The target is a phage tail assembly protein, or possibly one domain of it: MKYILTKEYEFEGTKYTEVELNIDELTGKDVSAAKRVWAKSGNYSPLMASDSDFCIYLAAKSAKLPVEFMENLPAKDYCAIAQEVSNFLMG

The starting binder is an antibody Fv with a heavy and a light chain: VH: DVQLVESGGGLVQPGGSRKLSCAASGFSSPLKFMHWVRQAPEMGLEWVAYIIVKLDEIYYGDTVKGRFTISRDNPKNTLFLQMTSLRSEDTAMYYCARYGRVGGETIMAMYYWGQGTSVTVSS VL: NIMLTQSPSSLAVSAGERVTMSCKSTQSLLNLLYNKNTLAWYQQKPGQSPKLLIYWASNRASGVPDRFTGSGSGTDFTLTINSVQPEDLAVYYCHQSLLLPTFGGGTKLEIK

In silico complex, binder last:
Amino acid sequence: MKYILTKEYEFEGTKYTEVELNIDELTGKDVSAAKRVWAKSGNYSPLMASDSDFCIYLAAKSAKLPVEFMENLPAKDYCAIAQEVSNFLMG
Amino acid sequence: DVQLVESGGGLVQPGGSRKLSCAASGFSSPLKFMHWVRQAPEMGLEWVAYIIVKLDEIYYGDTVKGRFTISRDNPKNTLFLQMTSLRSEDTAMYYCARYGRVGGETIMAMYYWGQGTSVTVSS
Amino acid sequence: NIMLTQSPSSLAVSAGERVTMSCKSTQSLLNLLYNKNTLAWYQQKPGQSPKLLIYWASNRASGVPDRFTGSGSGTDFTLTINSVQPEDLAVYYCHQSLLLPTFGGGTKLEIK
């Protein structure tokens, strides 16, 4: 899945206009790691598919980008990417 | 047309077992975030369990935890609910359900329901 | 778990009357990812499966008549039927999907 950024975004010297989210390529290791990140937030919830920390971690893994890439995005793009992952998981 | 069809209900003795099926058709991704919901005779709706299929993450309601198990056959687009140690309180119509979407966004609400399959636990 | 309390448990009205029913939750139903209240309303006619009426507290599902209006936020939600029709004979359930899903106990609507 391709997400178009609202404006050009620079991360560690590289400029991006889009992010490719390959959610179908996620592994069990990726999911386990995301669950650990989610649990550390202190706001553990049984419905992880609607939690932004969980969804953003999966987004970063699916794009083969560091989590910091996602965390430093403009708020609009961050929230939209989290929602795209959530929508994919929930159907 | 999209459709969910439950089957496998019937009469079961207390302590017995039964496996329910939910066949999904007409969806572009037939199994995604799937729910089981039940309704005892003359009673309200009770959420039983869900599965996030892409993550293989499963959660159960407190009244069924340890006795019921979700499984699936992805090639056949079929969700299962294995019920064991059945009690009279498990007598209900069992529905499978799926969230809807508007404009590519989940609505986090069960737009799609099957017709239900009835389970009666009686001696 | 989040508990939902519906009131009244039942009511009977004449066709054409305005009906209001309540759903109250034990905690806020605001989903921070979507910035929307994760509260839905379902109609269940006798002998039928539930049918979605309202999602995100106030959005009508496809094909739902204008007379059905959902409102509220946080912990207090209302379903209103502006001019009740004979075919609205049903039980109405609220449902939250913020955490592990739960349903309200239902409001049974009868038409005199």

The site is mostly helical. It takes in the target's final stretch, from around A82 to G91, a loop running from S45 to S50, and nearby helix residues such as V31, K35 and F54. At the start, heavy CDR2 lies against the loop and its hydrophobic neighbors, while heavy CDR3 and light CDR1 meet the final helix.

Residues are numbered sequentially along each chain, without a standard antibody scheme. Each design makes one or more swaps in the parent, meaning the best design so far, and is compared with it. All structures and binding effects here are model predictions, and experiments might show something different.

Heavy F33M is predicted to strengthen binding, and it becomes the parent. In CDR1, the phenylalanine rests against target L47 and M90, whereas methionine keeps only M90. Losing a contact doesn't explain a gain, but a flexible chain may fit around M90 more comfortably than a rigid ring.

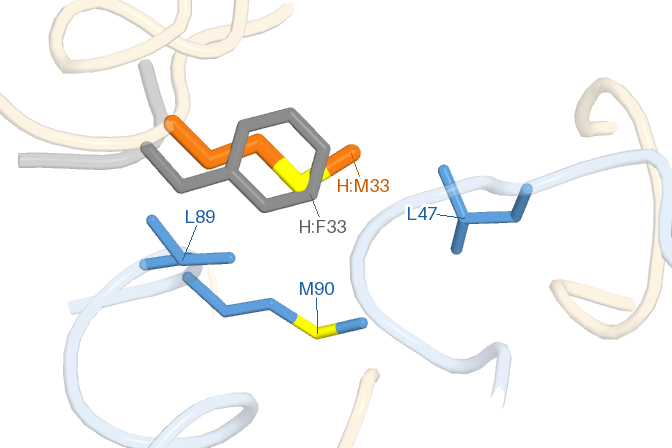
Heavy F33M near target L47, L89 and M90, with the old side chain in gray, the new one in orange and target residues in blue. Each close-up shows one of several predicted models, with close polar atoms joined by dashes; the text goes by what most predictions agree on, which may be fewer bonds.

Heavy Y50M + L55F is predicted to bind far worse. In the parent, these CDR2 residues cover hydrophobic surface: heavy Y50 touches target L47, and heavy L55 sits among target V31, F54 and L89. The new design has no reliable placement on the target. A ring at heavy 55 could be too bulky, though either swap might be responsible.

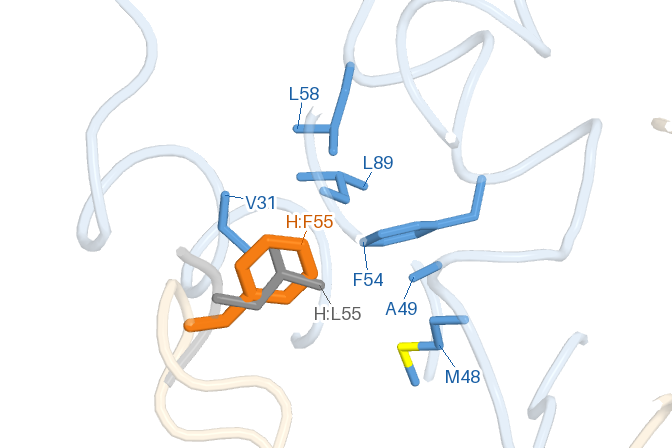
Heavy L55F with target V31, M48, A49, F54, L58 and L89.

Heavy M33V is expected to hurt badly. Valine still touches target M90, but light L33 loses its backbone hydrogen bond to target Q83, and the contact with target P46 passes from light L99 to L100. The short, branched side chain may seat the antibody differently, so methionine stays.

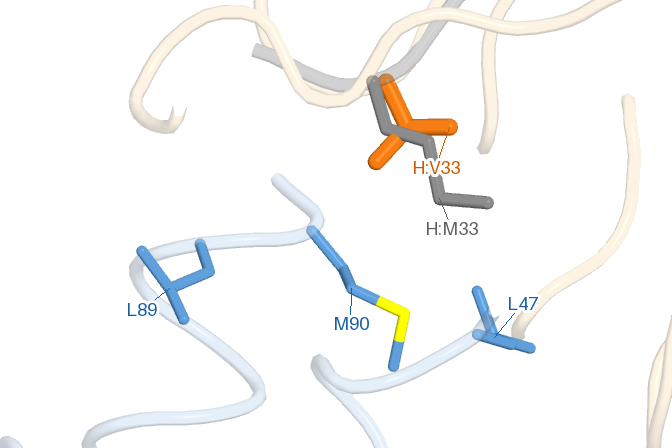
Heavy M33V beside target L47, L89 and M90.

Heavy L55I + G104N is expected to enhance affinity, and both swaps carry forward. Isoleucine keeps leucine's contacts with target V31, F54 and L89, along with the backbone hydrogen bond to target K35. In CDR3, the glycine only grazes target N87, while asparagine hydrogen bonds to target E84. Heavy Y50 and E57 also gain hydrogen bonds to the target loop's backbone, although heavy E57 loses its salt bridge to target K35. The credit can't be divided from this design.

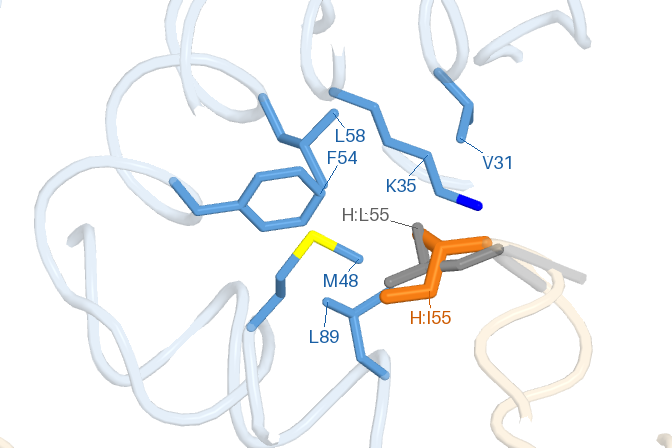
Heavy L55I among target V31, K35, M48, F54, L58 and L89.

Heavy Y50W + light Y34N is predicted to weaken binding sharply. Tryptophan still covers target L47 but lacks the tyrosine's hydrogen bond to the backbone of target P46. In light CDR1, Y34 lies along target Q83, S86 and N87 and hydrogen bonds to the latter two, while the shorter asparagine reaches only Q83. Both swaps give up polar contacts, and either loss could matter.

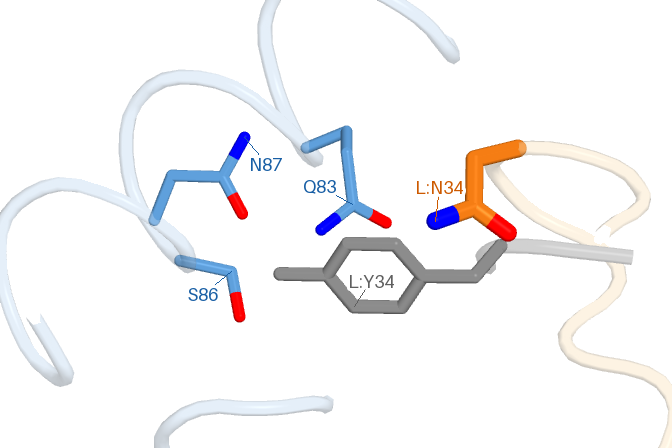
Light Y34N alongside target Q83, S86 and N87.

Heavy Y59Q is predicted to be tolerated, with no gain to displace the parent. The CDR2 tyrosine leans on target P46, and glutamine finds no lasting partner. The hydrogen bond from heavy N104 to target E84 disappears too. Aromatic rings often stack well on proline, but this pairing seems dispensable.

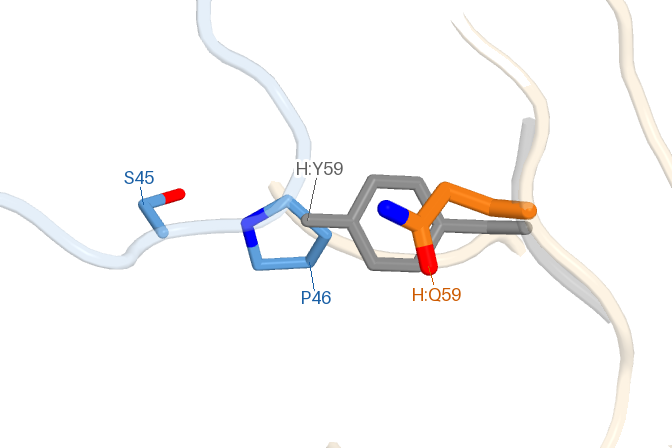
Heavy Y59Q near target S45 and P46.

Heavy R101K + light L99T is predicted to be advantageous, giving a new parent. In heavy CDR3, lysine keeps the positive charge and the contact with target G91, but lacks arginine's hydrogen bonds to the backbone of target N87 and G91. In light CDR3, threonine settles against target P46, which leucine only brushes. A closer fit there may help, though neither swap is tested alone.

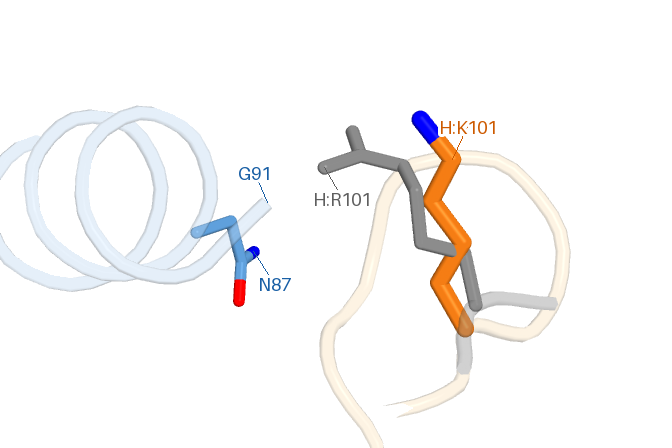
Heavy R101K with target N87 and G91.

Heavy T106V is expected to leave affinity about the same, so the parent stands. This CDR3 position touches target N87 and M90 and hydrogen bonds to N87 through its own backbone. Valine has nearly the shape of threonine, preserves all of this and also reaches target G91. The hydroxyl appears unnecessary.

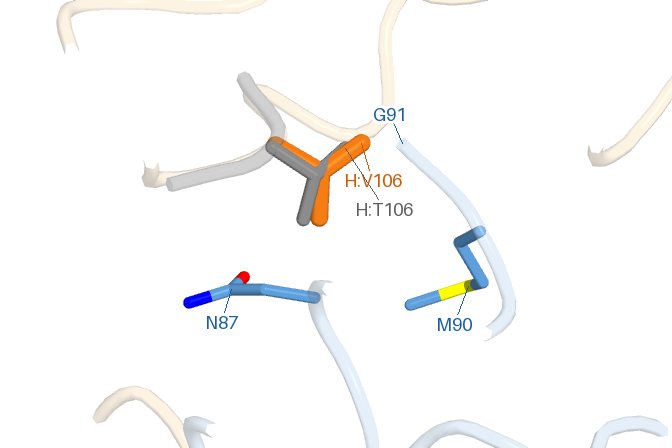
Heavy T106V against target N87, M90 and G91.

Heavy P30G + Y99V + light L32N is predicted to bind better, and all three swaps join the parent. Heavy 30 and light 32, both in CDR1 loops, have no lasting target contact before or after. In CDR3, heavy Y99 presses on target M90, while valine only skims M90 and G91. Meanwhile heavy I52 gains contact with M90, and heavy E57 and N104 add hydrogen bonds to target A49 and N87, respectively. The benefit may be indirect, with the loops settling differently around the target.

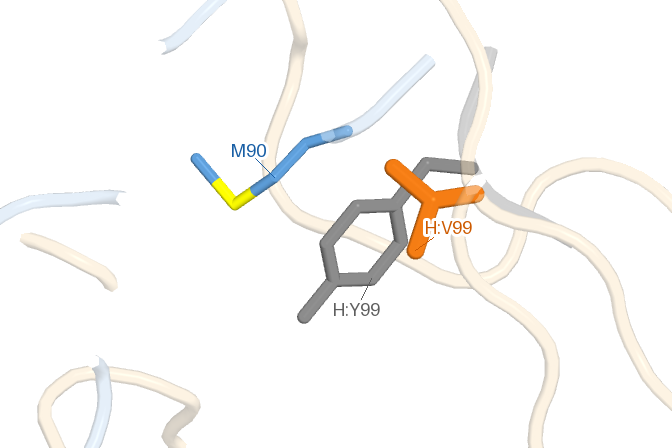
Heavy Y99V next to target M90.

For heavy E105Q + T106V, predicted binding hardly changes and the parent is kept. In CDR3, glutamate rests on target N87, whereas the neutral glutamine only glances off Q83 and N87. Valine again holds the backbone hydrogen bond. The negative charge at heavy 105 seems to add little.

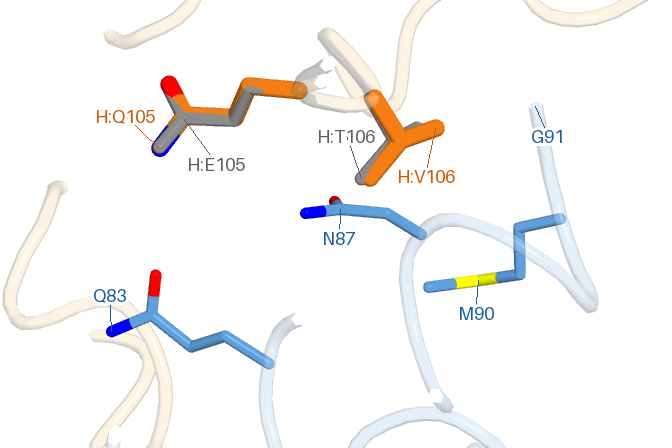
Heavy E105Q + T106V with target Q83, N87, M90 and G91.

Heavy V102E + N104G + E105Q is predicted to be tolerated, without improving on the parent. Heavy 102 stays clear of the target, and glutamine at heavy 105 keeps the contact with target N87. Glycine at heavy 104 gives up the hydrogen bond to target E84 but retains the backbone bond to N87. This suggests that the main chain matters more than the side chains in this part of CDR3.

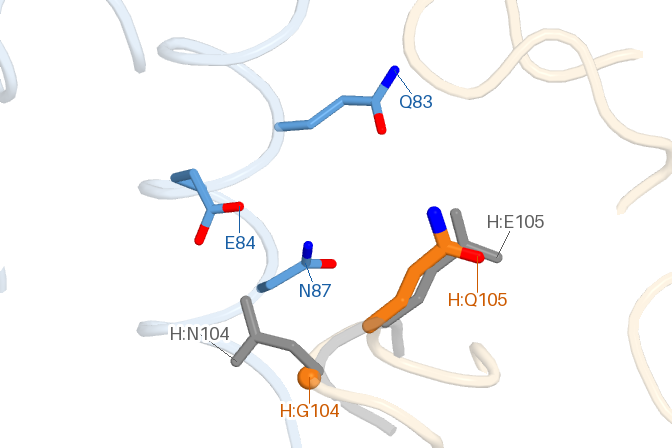
Heavy N104G + E105Q near target Q83, E84 and N87.

Heavy K101Y + light L100I is expected to reduce affinity greatly. In the current parent, heavy K101 hydrogen bonds to the backbone of target N87 and G91. Tyrosine bonds to the backbone of target M90 instead, and heavy M33 loses its contact with that residue. In light CDR3, isoleucine touches target P46 just as leucine does. The lysine is the likelier loss, since a positive charge suits the exposed carbonyls at a helix end, but the swaps aren't separated.

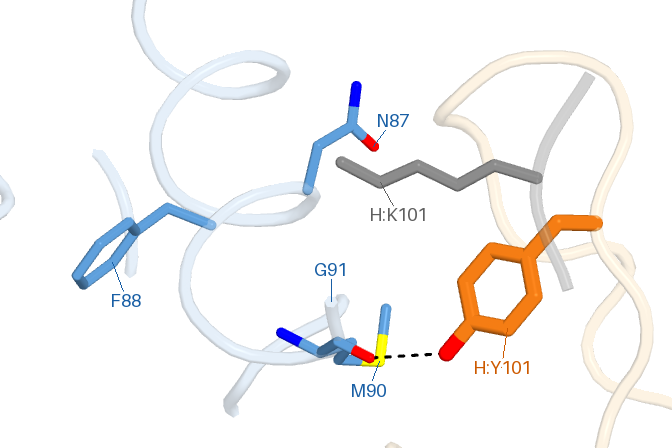
Heavy K101Y with target N87, F88, M90 and G91.

Heavy T106V + M108L is predicted to bind about as well as the parent, which remains in place. Leucine at heavy 108 in CDR3 keeps methionine's contact with target M90 and adds L47. Valine keeps the backbone bond to target N87 while its packing shifts toward G91. Either hydrophobic side chain seems adequate at heavy 108.

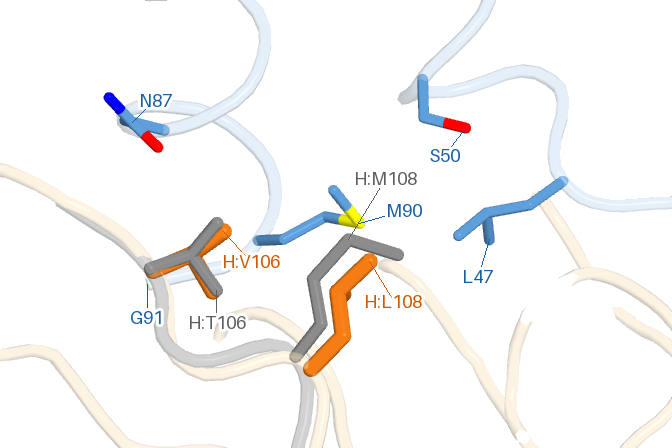
Heavy T106V + M108L among target L47, S50, N87, M90 and G91.

Heavy I52Y + K101R + light Y34F is predicted to be severely damaging. No dependable complex emerges, so only the parent's contacts offer clues. Heavy I52, in CDR2, fits against target L89 and M90, where tyrosine may be too large. Phenylalanine at light 34 lacks the hydroxyl available for bonding to target S86 and N87. Arginine at heavy 101 is accommodated in earlier parents, making it the least likely cause.

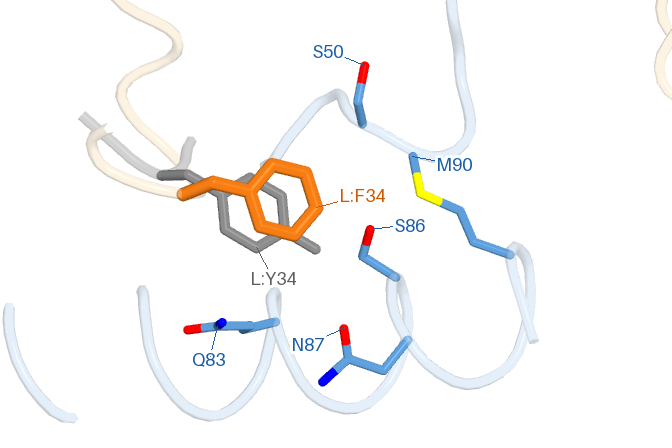
Light Y34F with target S50, Q83, S86, N87 and M90.

Heavy M33K + light L100H is predicted to bind much worse. Lysine still touches target M90 and even forms a backbone hydrogen bond with it, but it brings a charge to a hydrophobic spot. Histidine largely lets go of target P46, and neighboring light T99 loses its hydrogen bond to that residue's backbone. Both swaps replace a nonpolar contact with a polar side chain, and either could be costly.

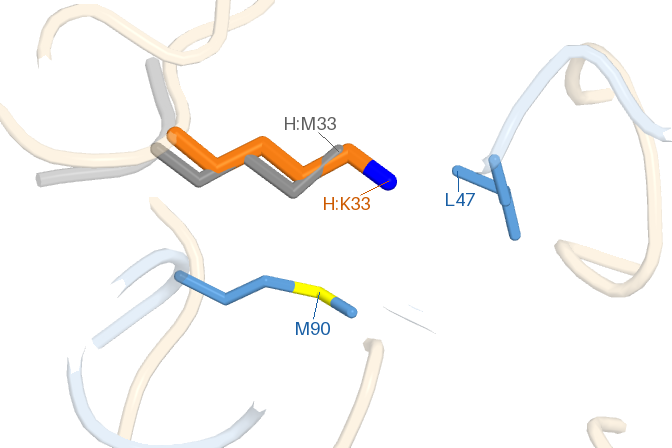
Heavy M33K beside target L47 and M90.

Heavy V102E + T106V + light T38A is expected neither to help nor to hurt, and is not carried forward. Heavy 102 and light 38 make no lasting target contact in either form. Valine at heavy 106 again keeps the backbone bond to target N87 and touches M90 and G91, so the interface changes little.

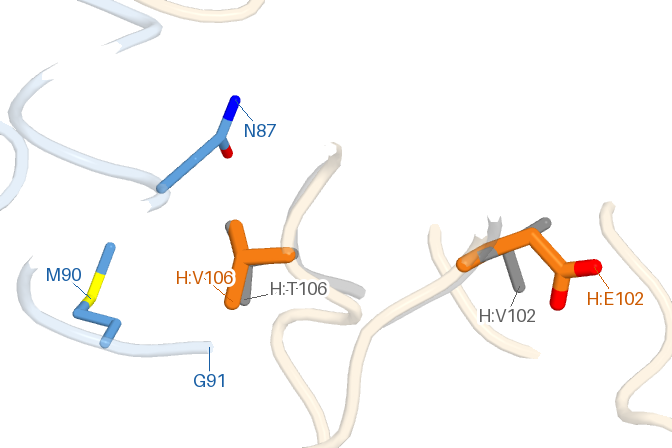
Heavy V102E + T106V with target N87, M90 and G91.

Heavy I55Y is predicted to weaken binding drastically. Isoleucine nestles among target V31, A49, F54 and L89, and with tyrosine there the antibody has no convincing docked position. This time the swap stands alone. Together with the earlier design containing phenylalanine, it suggests a pocket that takes a branched aliphatic side chain but has no room for a ring.

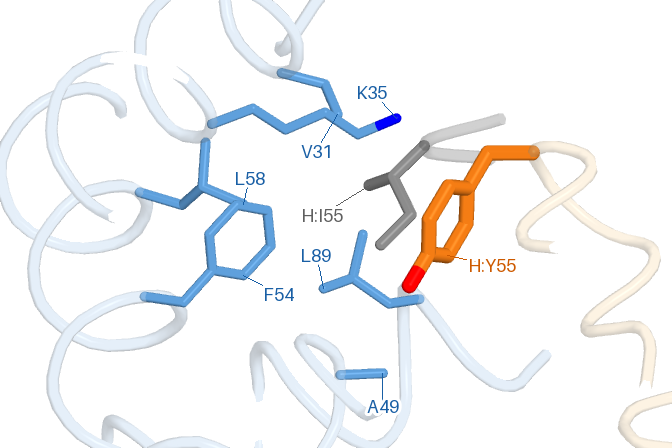
Heavy I55Y among target V31, K35, A49, F54, L58 and L89.

Heavy N104G + T106V is predicted to be neutral, and the parent is retained. The hydrogen bond to target E84 goes, while both positions keep their backbone bonds to target N87. Since heavy N104 again looks dispensable, the earlier gain from heavy L55I + G104N may owe more to the isoleucine, although the surrounding sequence has changed since then.

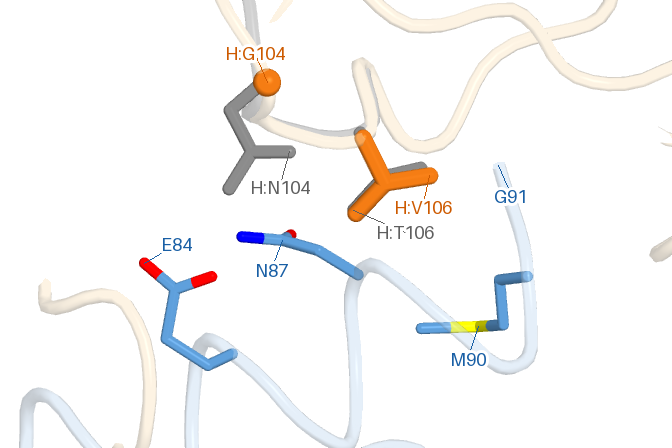
Heavy N104G + T106V near target E84, N87, M90 and G91.

The best design overall combines heavy P30G + F33M + L55I + Y99V + R101K + G104N with light L32N + L99T. It is predicted to bind far better than the starting antibody, and its interface is modelled with confidence.

Its sequence is: VH: DVQLVESGGGLVQPGGSRKLSCAASGFSSGLKMMHWVRQAPEMGLEWVAYIIVKIDEIYYGDTVKGRFTISRDNPKNTLFLQMTSLRSEDTAMYYCARVGKVGNETIMAMYYWGQGTSVTVSS VL: NIMLTQSPSSLAVSAGERVTMSCKSTQSLLNNLYNKNTLAWYQQKPGQSPKLLIYWASNRASGVPDRFTGSGSGTDFTLTINSVQPEDLAVYYCHQSLTLPTFGGGTKLEIK

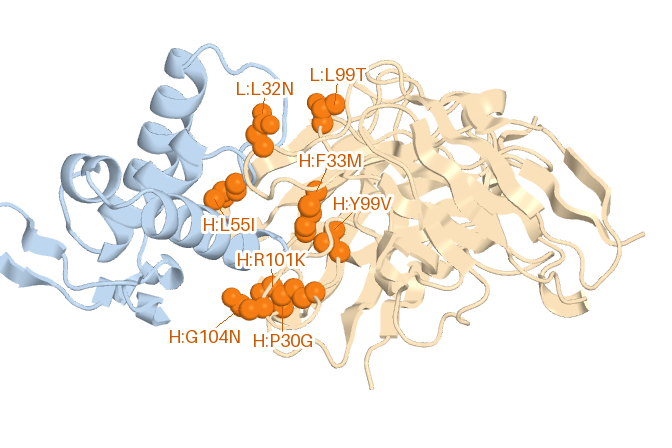
The whole final complex, with the target in pale blue, the binder in pale orange and the side chains that differ from the start as orange spheres.

The predictions favor a binder that fits this target's hydrophobic patches without crowding them. The clearest preferences are a branched aliphatic residue such as isoleucine at heavy 55, among target V31, A49, F54 and L89, and methionine at heavy 33, against target M90. Heavy I52 and a methionine or leucine at heavy 108 complete the cover around M90. Tyrosine at heavy 55 and valine at heavy 33 are each enough to cause a large predicted loss. Phenylalanine at heavy 55, tyrosine at heavy 52 and lysine at heavy 33 are also best avoided, though they appear only alongside other swaps.

Along the target's final helix, the predictions favor hydrogen bonds: light Y34 to target S86 and N87, a positive side chain such as lysine at heavy 101 to the backbone of target N87 and G91, and the main chain of heavy 104 and 106 to N87. On the target loop, they favor keeping heavy Y50 on L47 and light T99 and L100 at P46. The evidence for these side chains comes from combined swaps, so it is less certain. Heavy 59, 102 and 104 to 106, along with light 38, accept the alternatives tried with little predicted effect, making them the safer places to vary.